Side-chain recognition between a minibinder and an HxlR-family regulator

The target, an HxlR-family transcriptional regulator from Actinomycetota, had this sequence: MLNRTYDGQVCSIARTLEVLGERWTLLIVRDAMLGLRRFDEFQHSLGVARNVLTDRLKRLVEAGVLERVEYQQRPPRFEYRLTAVGLELCTPVVGLMHWGDRHRSGPDGLPRLTRHRECGGQLHAELVCEQCGETVSGTELELPPGPGLRTDPLPAG

The starting design was a helical minibinder of 64 residues: GMDSDELYNLAWEFLTRLEKAGDPEIKAELDALDDNYQNMTDAEYDREFMKIYDKLLRRIRARQ

Predicted structure:
Amino acid sequence: MLNRTYDGQVCSIARTLEVLGERWTLLIVRDAMLGLRRFDEFQHSLGVARNVLTDRLKRLVEAGVLERVEYQQRPPRFEYRLTAVGLELCTPVVGLMHWGDRHRSGPDGLPRLTRHRECGGQLHAELVCEQCGETVSGTELELPPGPGLRTDPLPAG
Amino acid sequence: GMDSDELYNLAWEFLTRLEKAGDPEIKAELDALDDNYQNMTDAEYDREFMKIYDKLLRRIRARQ
């Protein structure tokens, strides 16, 4: 069994999971992409305890993925909006949605479509080579070591 | 009682104070409450939440 702590991982995905890896967190990002902004909208969508949702929203705000915006002063009321940093997550989330659509979809068809606002066309996420412009499949992908990769074996758990 | 916006603001404040205080016993009580959420009415949850919050405030004051 490999060690399951992220402290022993030198990996950008592991670091991303420190932000997004807790239960509900990625679904909050999805809901924000759908235009949900208020606490009660997120809570209705997810059905989670107030403190759990508050904790997840606080963590996303602290990570710079969401911003907490006051829209009323008396009483104070807040919205949560994707930041520029948070909007970068739309591509991987659409990729996960479409994978789920193809491989985990229910009998009633697709739960949600992805559409370009301006022209109405269907969207999808692709790996595209920066040099040749070709769409790249997973069998064509290589992940060589970068300058930040540790060369030692991971510690035994 | 408090309306839903007041409760949301209070939950934010509670978690902020708990993080600053570093009280693992209060954290554990809150986690246990949240684990039981599906078995509670909103009124029951809010009542237990307020008991835990009042306990945190008393412990913070006792440290001063």
């Amino acid at each position: 069994m490999l060690n399951r702590t992220y402290d022993g991982q030198v990996c950008s995905i592991a670091r991303t999971l420190e932000v997004l890896g807790e239960r509900w967190t990625l679904l909050i990002v999805r809901d924000a992409m759908l235009g949900l902004r208020r606490f009660d909208e997120f809570q209705h969508s997810l059905g989670v305890a107030r403190n759990v949702l508050t904790d997840r929203l606080k963590r996303l705000v602290e990570a710079g993925v969401l911003e907490r915006v006051e829209y009323q002063q008396r009483p104070p009321r807040f919205e949560y909006r994707l930041t520029a940093v948070g909007l970068e997550l739309c591509t991987p989330v659409v990729g996960l949605m479409h994978w789920g659509d193809r491989h985990r979809s229910g009998p009633d068809g697709l739960p949600r479509l992805t559409r370009h606002r301006e022209c109405g066309g269907q969207l999808h996420a692709e790996l595209v080579c920066e040099q040749c412009g070709e769409t790249v499949s997973g069998t064509e992908l290589e992940l060589p070591p970068g300058p930040g990769l540790r060369t030692d074996p991971l510690p035994a758990g | 009682g408090m309306d839903s916006d007041e409760l949301y603001n209070l939950a934010w404040e509670f978690l902020t104070r708990l993080e600053k205080a570093g009280d693992p016993e209060i954290k554990a009580e809150l986690d246990a409450l949240d684990d039981n959420y599906q078995n509670m009415t909103d009124a029951e949850y809010d009542r237990e939440f307020m008991k835990i919050y009042d306990k945190l405030l008393r412990r913070i004051r006792a440290r001063q």

The site covered the target's helical stretch from Arg50 to Glu62, the preceding loop with Val48 and Ala49, and a neighboring surface bearing Phe39, Arg68, Arg77 and Tyr80. The binder's first helix lay across it, while the second and third gathered around target residues 48 to 52. All structures and outcomes here were computed, so binding was predicted from modelled interfaces and never measured. Each variant was made from the best design so far, called the working design, and compared with it.

The first variant had glutamate in place of Asp5 and methionine in place of Trp12, and its predicted affinity was lower. Asp5 had formed a salt bridge with target Arg77, while Trp12 had rested against target Thr54, Lys58, Arg68 and Tyr80. No reliable pose emerged. Glutamate kept the charge, so the loss of the broad indole ring was the likelier cause.

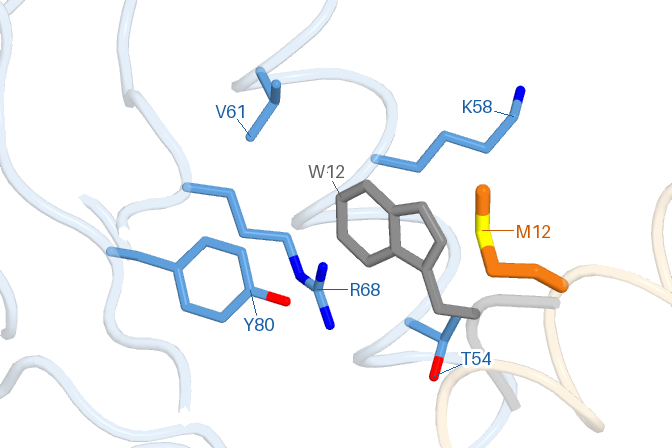
Methionine in place of Trp12 near target Thr54, Lys58, Arg68 and Tyr80, with the old side chain gray, the new one orange and target residues blue. Throughout, dashed lines are the polar contacts of just the one model drawn; the description keeps to bonds found in a majority of the models.

With tyrosine in place of Asp3 and arginine in place of Asp34, the modelled interaction became much weaker. Asp3 had only grazed target Arg77, but Asp34 had sat against target Ala49 and Val52. The variant's placement was uncertain; a long, positive side chain may have suited neither that close fit nor so basic a site.

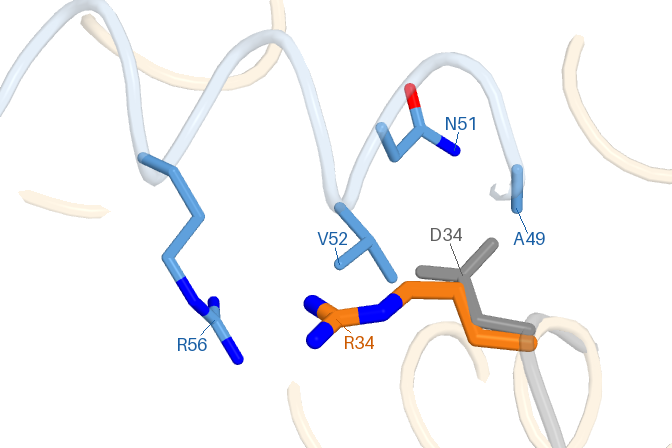
Arginine in place of Asp34, overlaid on the earlier pose, with target Ala49, Asn51, Val52 and Arg56.

Arginine in place of Leu7, asparagine in place of Asp34 and proline in place of Tyr45 gave far lower predicted affinity, with no dependable pose. Tyr45 had covered target Ala49 and Arg50 and hydrogen-bonded to target Asn51. Proline could supply no such bonds and tends to disrupt helices, while the new arginine put a like charge where Leu7 had touched target Arg50.

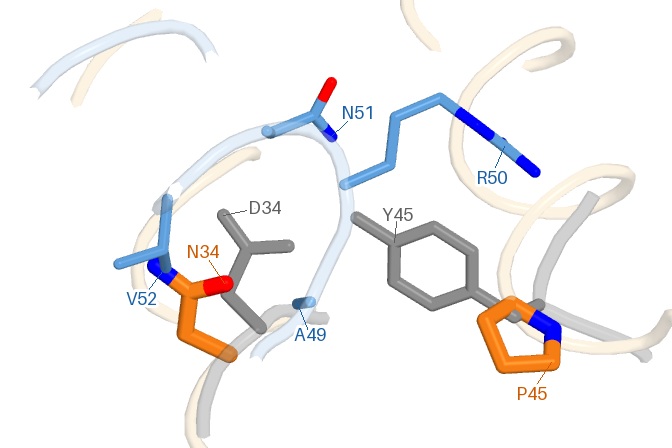
Asparagine in place of Asp34 and proline in place of Tyr45, overlaid on the earlier pose, with target Ala49, Arg50, Asn51 and Val52.

Glutamine in place of Leu7 and asparagine in place of Leu30 weakened the modelled interaction. The leucines had leaned on target Arg50 and Asn51, respectively. The new contacts could not be established, but the amides probably made poorer packing surfaces: even polar target residues offer carbon for a nonpolar side chain to cover.

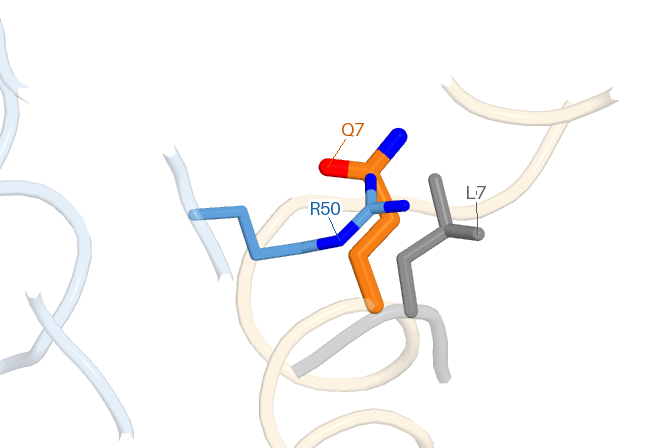
Glutamine in place of Leu7, beside target Arg50.

Next came methionine in place of Leu7 and serine in place of Ala11, and predicted affinity was higher. Methionine maintained the contact with target Arg50. Serine fitted against target Arg50 and Thr54 as alanine had, and added hydrogen bonds to target Arg50 and Asn51. These plausibly helped, although the two mutations were not separated. Both passed into the working design.

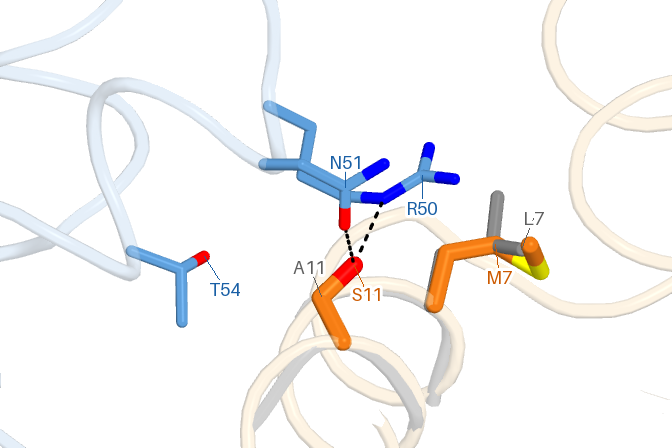
Serine in place of Ala11 and methionine in place of Leu7, with target Arg50, Asn51 and Thr54.

Phenylalanine in place of Leu15, isoleucine in place of Glu19 and leucine in place of Phe49 made the modelled interaction much weaker and left the pose unresolved. Leu15 had fitted against target Thr54, Asp55 and Lys58, and Phe49 against target Asn51. Removing Glu19 should have relieved repulsion from target Glu62, but any benefit was apparently outweighed.

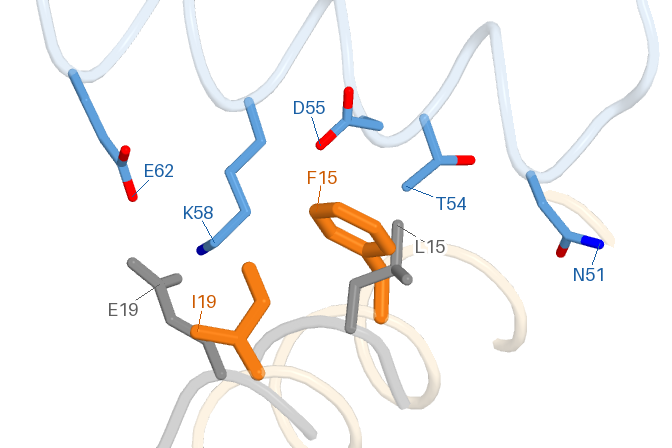
Phenylalanine in place of Leu15 and isoleucine in place of Glu19, with target Thr54, Asp55, Lys58 and Glu62.

For tryptophan in place of Asp5, isoleucine in place of Asp34 and serine in place of Tyr45, predicted affinity was far lower. The model could not place this binder reliably. It had given up the acid paired with target Arg77 and the one beside target Ala49, and serine was probably too short to reach target Asn51 as tyrosine had.

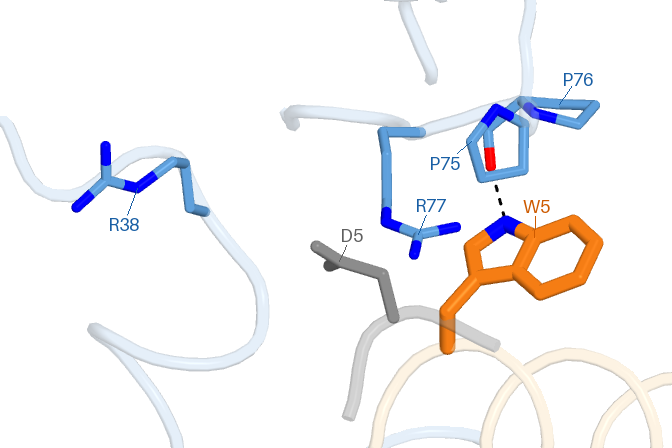
Tryptophan in place of Asp5, with target Arg38, Pro75, Pro76 and Arg77.

Leucine in place of both Tyr45 and Phe49 also lowered predicted affinity sharply, and no convincing pose remained. Both rings had met target Asn51, the tyrosine through hydrogen bonds. Leucine preserved hydrophobicity but offered neither a flat face nor a hydroxyl, suggesting that nonpolar bulk alone was insufficient here.

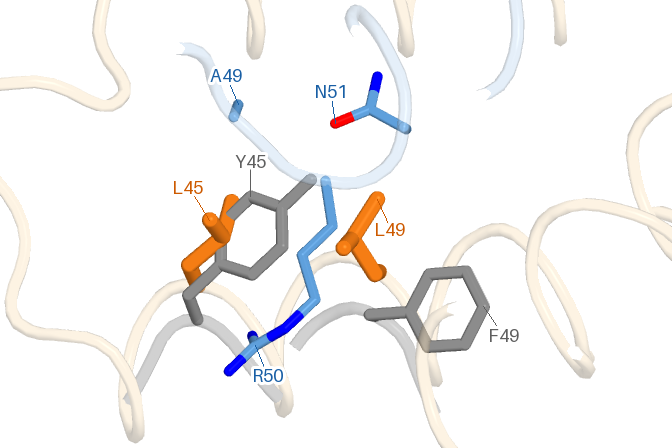
Leucine in place of Tyr45 and Phe49, with target Ala49, Arg50 and Asn51.

With alanine in place of Asn9 and phenylalanine in place of Trp12, the modelled interaction was weaker. Alanine lost the hydrogen bond to the backbone of target Pro76. Phenylalanine held only target Lys58, whereas tryptophan had also reached target Thr54, Val61, Arg68 and Tyr80. Binder Ser11 lost its hold on target Arg50, and new contacts near the start of the first helix evidently did not compensate.

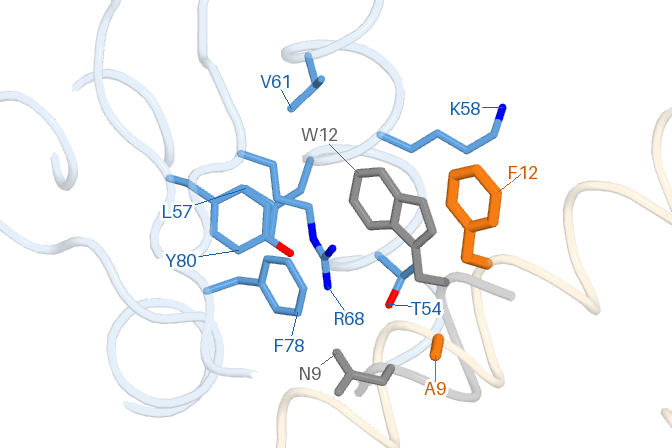
Phenylalanine in place of Trp12 and alanine in place of Asn9, with target Thr54, Lys58, Arg68, Phe78 and Tyr80.

Asparagine in place of Asp3, alanine in place of Glu19 and histidine in place of Tyr37 left predicted affinity much lower. In the working design, Asp3 had come to pair with target Arg77, Glu19 lay near target Glu62, and Tyr37 covered target Val48 and Ala49. With the new pose uncertain, one possibility was that the smaller, more polar histidine suited that nonpolar patch poorly.

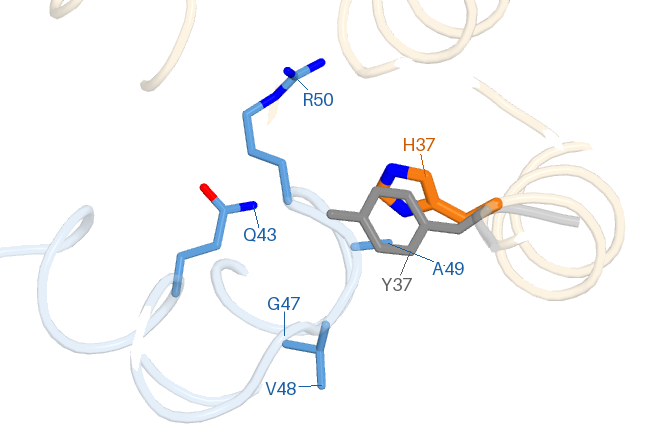
Histidine in place of Tyr37, overlaid on the earlier pose, with target Gln43, Val48 and Ala49.

Tyrosine in place of Thr16, isoleucine in place of Asp34 and leucine in place of Tyr37 greatly weakened the modelled interaction. Thr16 had hydrogen-bonded to target Lys58, and the other two had lined the target's Val48 to Val52 segment. No trustworthy pose showed what replaced those contacts, but reshaping two neighbors along that segment may have spoiled the fit.

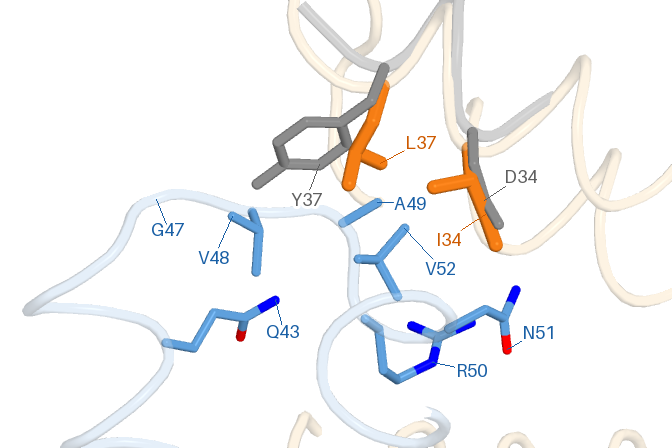
Leucine in place of Tyr37 and isoleucine in place of Asp34, overlaid on the earlier pose, with target Val48, Ala49, Asn51 and Val52.

Glutamine in place of Ser11 and phenylalanine in place of Tyr37 strengthened the modelled interaction. Glutamine kept the hydrogen bond to target Asn51 but lost the one to target Arg50, along with the contact with target Thr54. Phenylalanine still covered target Val48 and Ala49, so the tyrosine hydroxyl seemed dispensable. Elsewhere some packing was lost, but binder Asn9 and Asp34 gained hydrogen bonds to target Arg68 and Asn51, respectively, and Trp12 reached target Leu57. The benefit may thus have been indirect. Both mutations were carried forward.

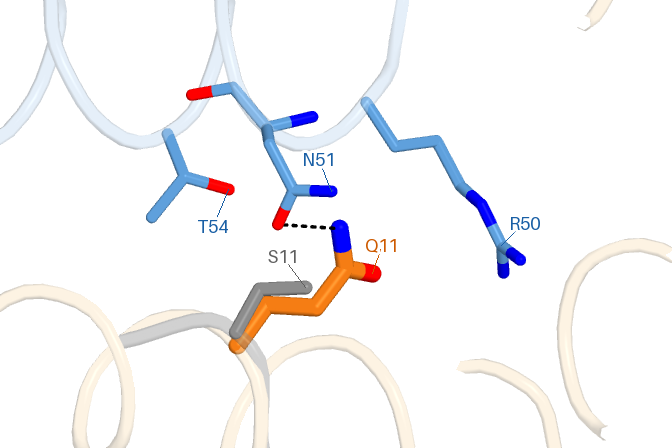
Glutamine in place of Ser11, with target Arg50, Asn51 and Thr54.

Predicted affinity with leucine in place of Tyr8 and arginine in place of Leu15 was far lower, and the pose was unreliable. Tyr8 had lain against target Phe39 and Asp40, where leucine offered no ring. Arginine might have paired with target Asp55, but it also brought positive charge toward target Lys58, where the compact Leu15 had fitted.

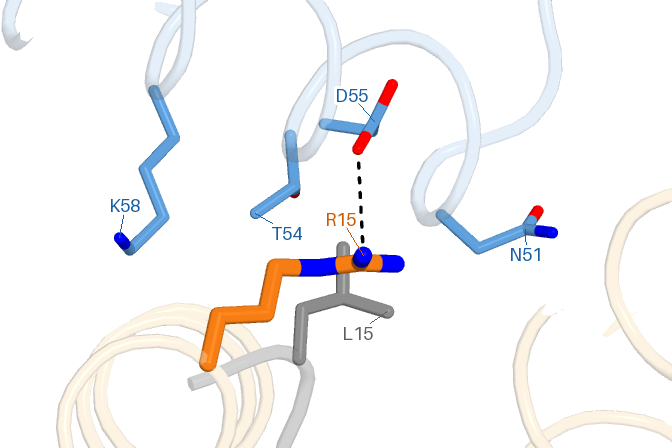
Arginine in place of Leu15, with target Asn51, Thr54, Asp55 and Lys58.

Glutamate in place of Asp5 and methionine in place of Trp12 returned, now with glutamate in place of Asp46, and the modelled interaction was much weaker. No clear pose was found. Methionine again seemed unlikely to cover tryptophan's broad patch, and lengthening the acids may have disturbed their salt bridges to target Arg77 and Arg50.

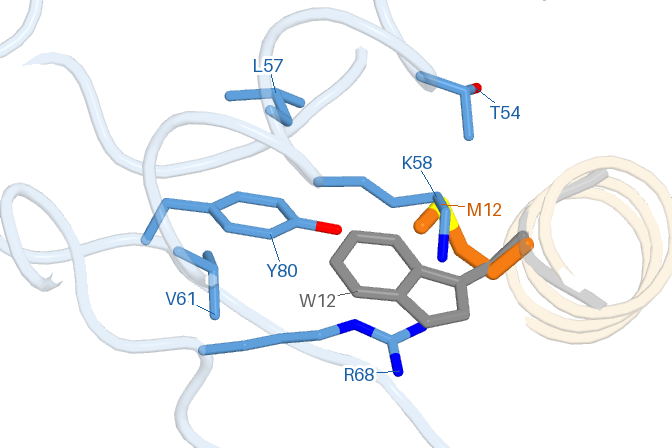
Methionine in place of Trp12, overlaid on the earlier pose, with target Leu57, Lys58, Val61, Arg68 and Tyr80.

Valine in place of Thr16 and leucine in place of Gln38 gave much lower predicted affinity. Valine touched target Lys58 without threonine's hydrogen bond, and that lysine left binder Leu15 and paired with binder Glu19. Gln38 had only brushed target Gly47, and leucine found no lasting partner. These modest changes did not explain so large a drop.

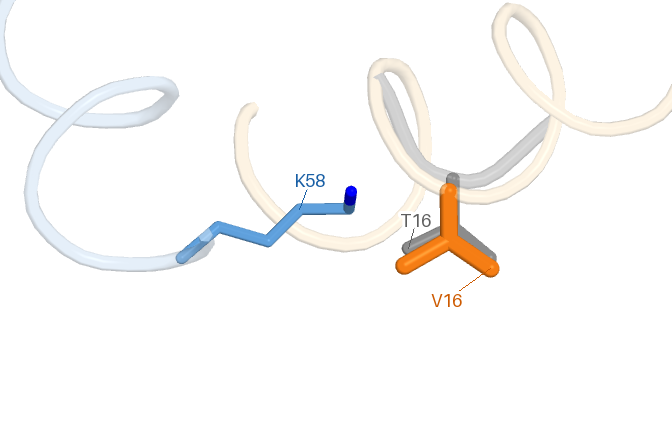
Valine in place of Thr16, beside target Lys58.

With lysine in place of Tyr8 and tyrosine in place of Trp12, the modelled interaction weakened greatly. Lysine still met target Phe39 and formed a salt bridge with target Asp40, while binder Glu19 paired with target Lys58. However, the new tyrosine fell short of target Leu57, Val61 and Tyr80, and binder Thr16 and Asp34 lost their hydrogen bonds. The added charge pairs apparently could not offset these losses.

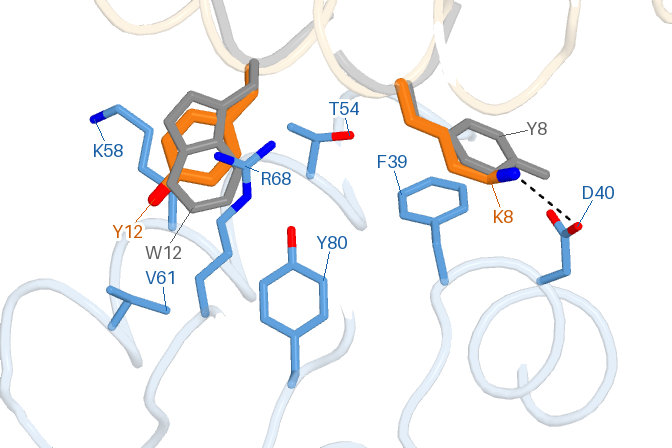
Tyrosine in place of Trp12 and lysine in place of Tyr8, with target Phe39, Asp40, Lys58, Val61 and Tyr80.

Isoleucine in place of Met7 and phenylalanine in place of Trp12 resulted in far lower predicted affinity. Position 7 only skimmed target Arg50 before and after. Phenylalanine retained target Thr54, Lys58 and Arg68 but, like tyrosine, missed target Leu57, Val61 and Tyr80, again pointing to the indole's greater reach. Binder Phe49 also slipped off target Asn51.

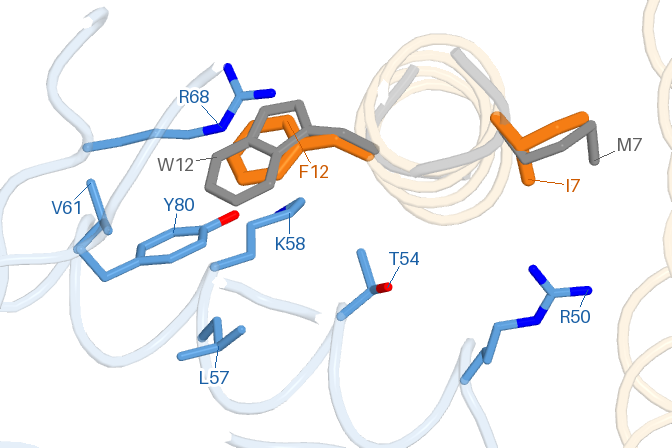
Phenylalanine in place of Trp12 and isoleucine in place of Met7, with target Arg50, Leu57, Lys58, Val61 and Tyr80.

Phenylalanine in place of Leu15 and glutamate in place of Asp46 made the modelled interaction far weaker, with no settled pose. The rigid ring may have crowded target Thr54, Asp55 and Lys58, or the longer acid may have paired poorly with target Arg50. Each had appeared in an earlier variant with a weaker prediction, but neither was tested alone.

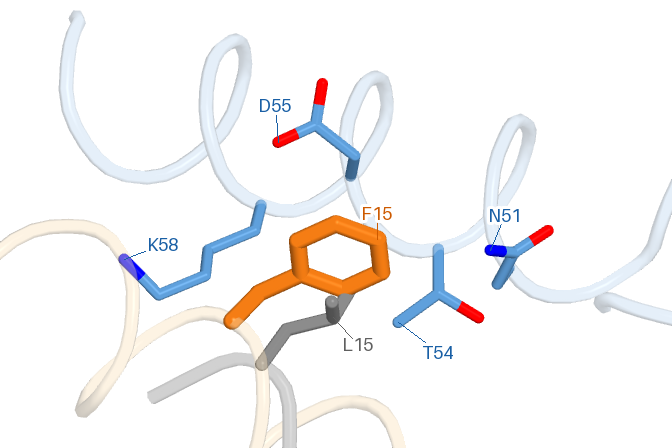
Phenylalanine in place of Leu15, with target Asn51, Thr54, Asp55 and Lys58.

Serine in place of Asp3, histidine in place of Tyr8 and serine in place of Gln11 raised predicted affinity. Histidine stayed against target Phe39 and, leaving target Asp40, hydrogen-bonded to target Thr54 and Tyr80. The restored Ser11 regained contact with target Thr54 and kept the bond to target Asn51. Binder Met7 settled against target Arg50, adding a backbone hydrogen bond, and binder Glu19 paired with target Lys58. Together these probably outweighed the lost salt bridge between Asp3 and target Arg77. All three mutations were kept.

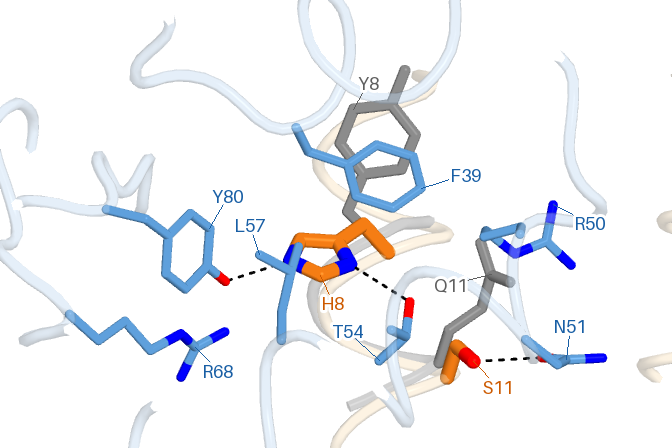
Histidine in place of Tyr8 and serine in place of Gln11, with target Phe39, Arg50, Asn51, Thr54 and Tyr80.

This variant was the best overall, with a confidently modelled interface and far higher predicted affinity than the starting design. It differed from the start by Ser3, Met7, His8, Ser11 and Phe37: GMSSDEMHNLSWEFLTRLEKAGDPEIKAELDALDDNFQNMTDAEYDREFMKIYDKLLRRIRARQ

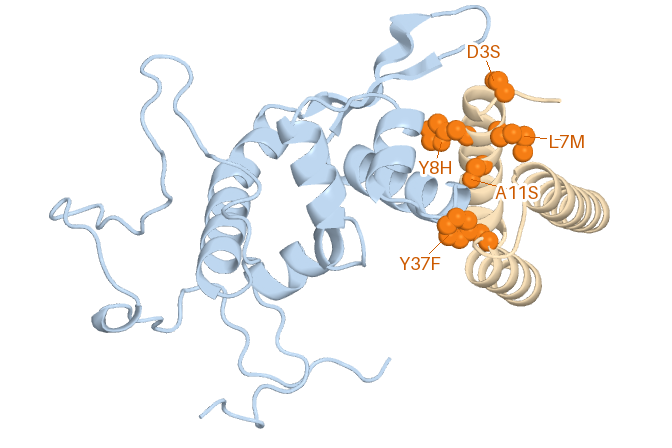
The final complex, with the target pale blue, the binder pale orange and the side chains that differ from the start as orange spheres.

Every variant combined mutations, so preferences at single positions remained inferences. On the first helix, the predictions favored tryptophan at position 12, spanning target Thr54, Leu57, Lys58, Val61, Arg68 and Tyr80, with leucine beside it at 15. They favored a ring able to form hydrogen bonds at 8, best met by histidine, and flexible, nonpolar methionine at 7 against target Arg50. Position 11 suited a polar side chain that could bond to target Asn51, either serine or glutamine, and Asn9 supplied bonds to target Arg68 and the Pro76 backbone.

On the other helices, the predictions favored surrounding target Asn51 with Leu30, Asp34, Tyr45 and Phe49, and covering target Val48 and Ala49 with a six-membered aromatic ring at 37. Aspartates at 5 and 46 complemented target Arg77 and Arg50, whereas the acid at 3 was dispensable. The changes to avoid, by these predictions, were smaller side chains at 12, bulkier ones at 15, replacement of Thr16 or Asp34, loss of the rings at 8, 37, 45 or 49, and new positive charge near the target's arginines and Lys58.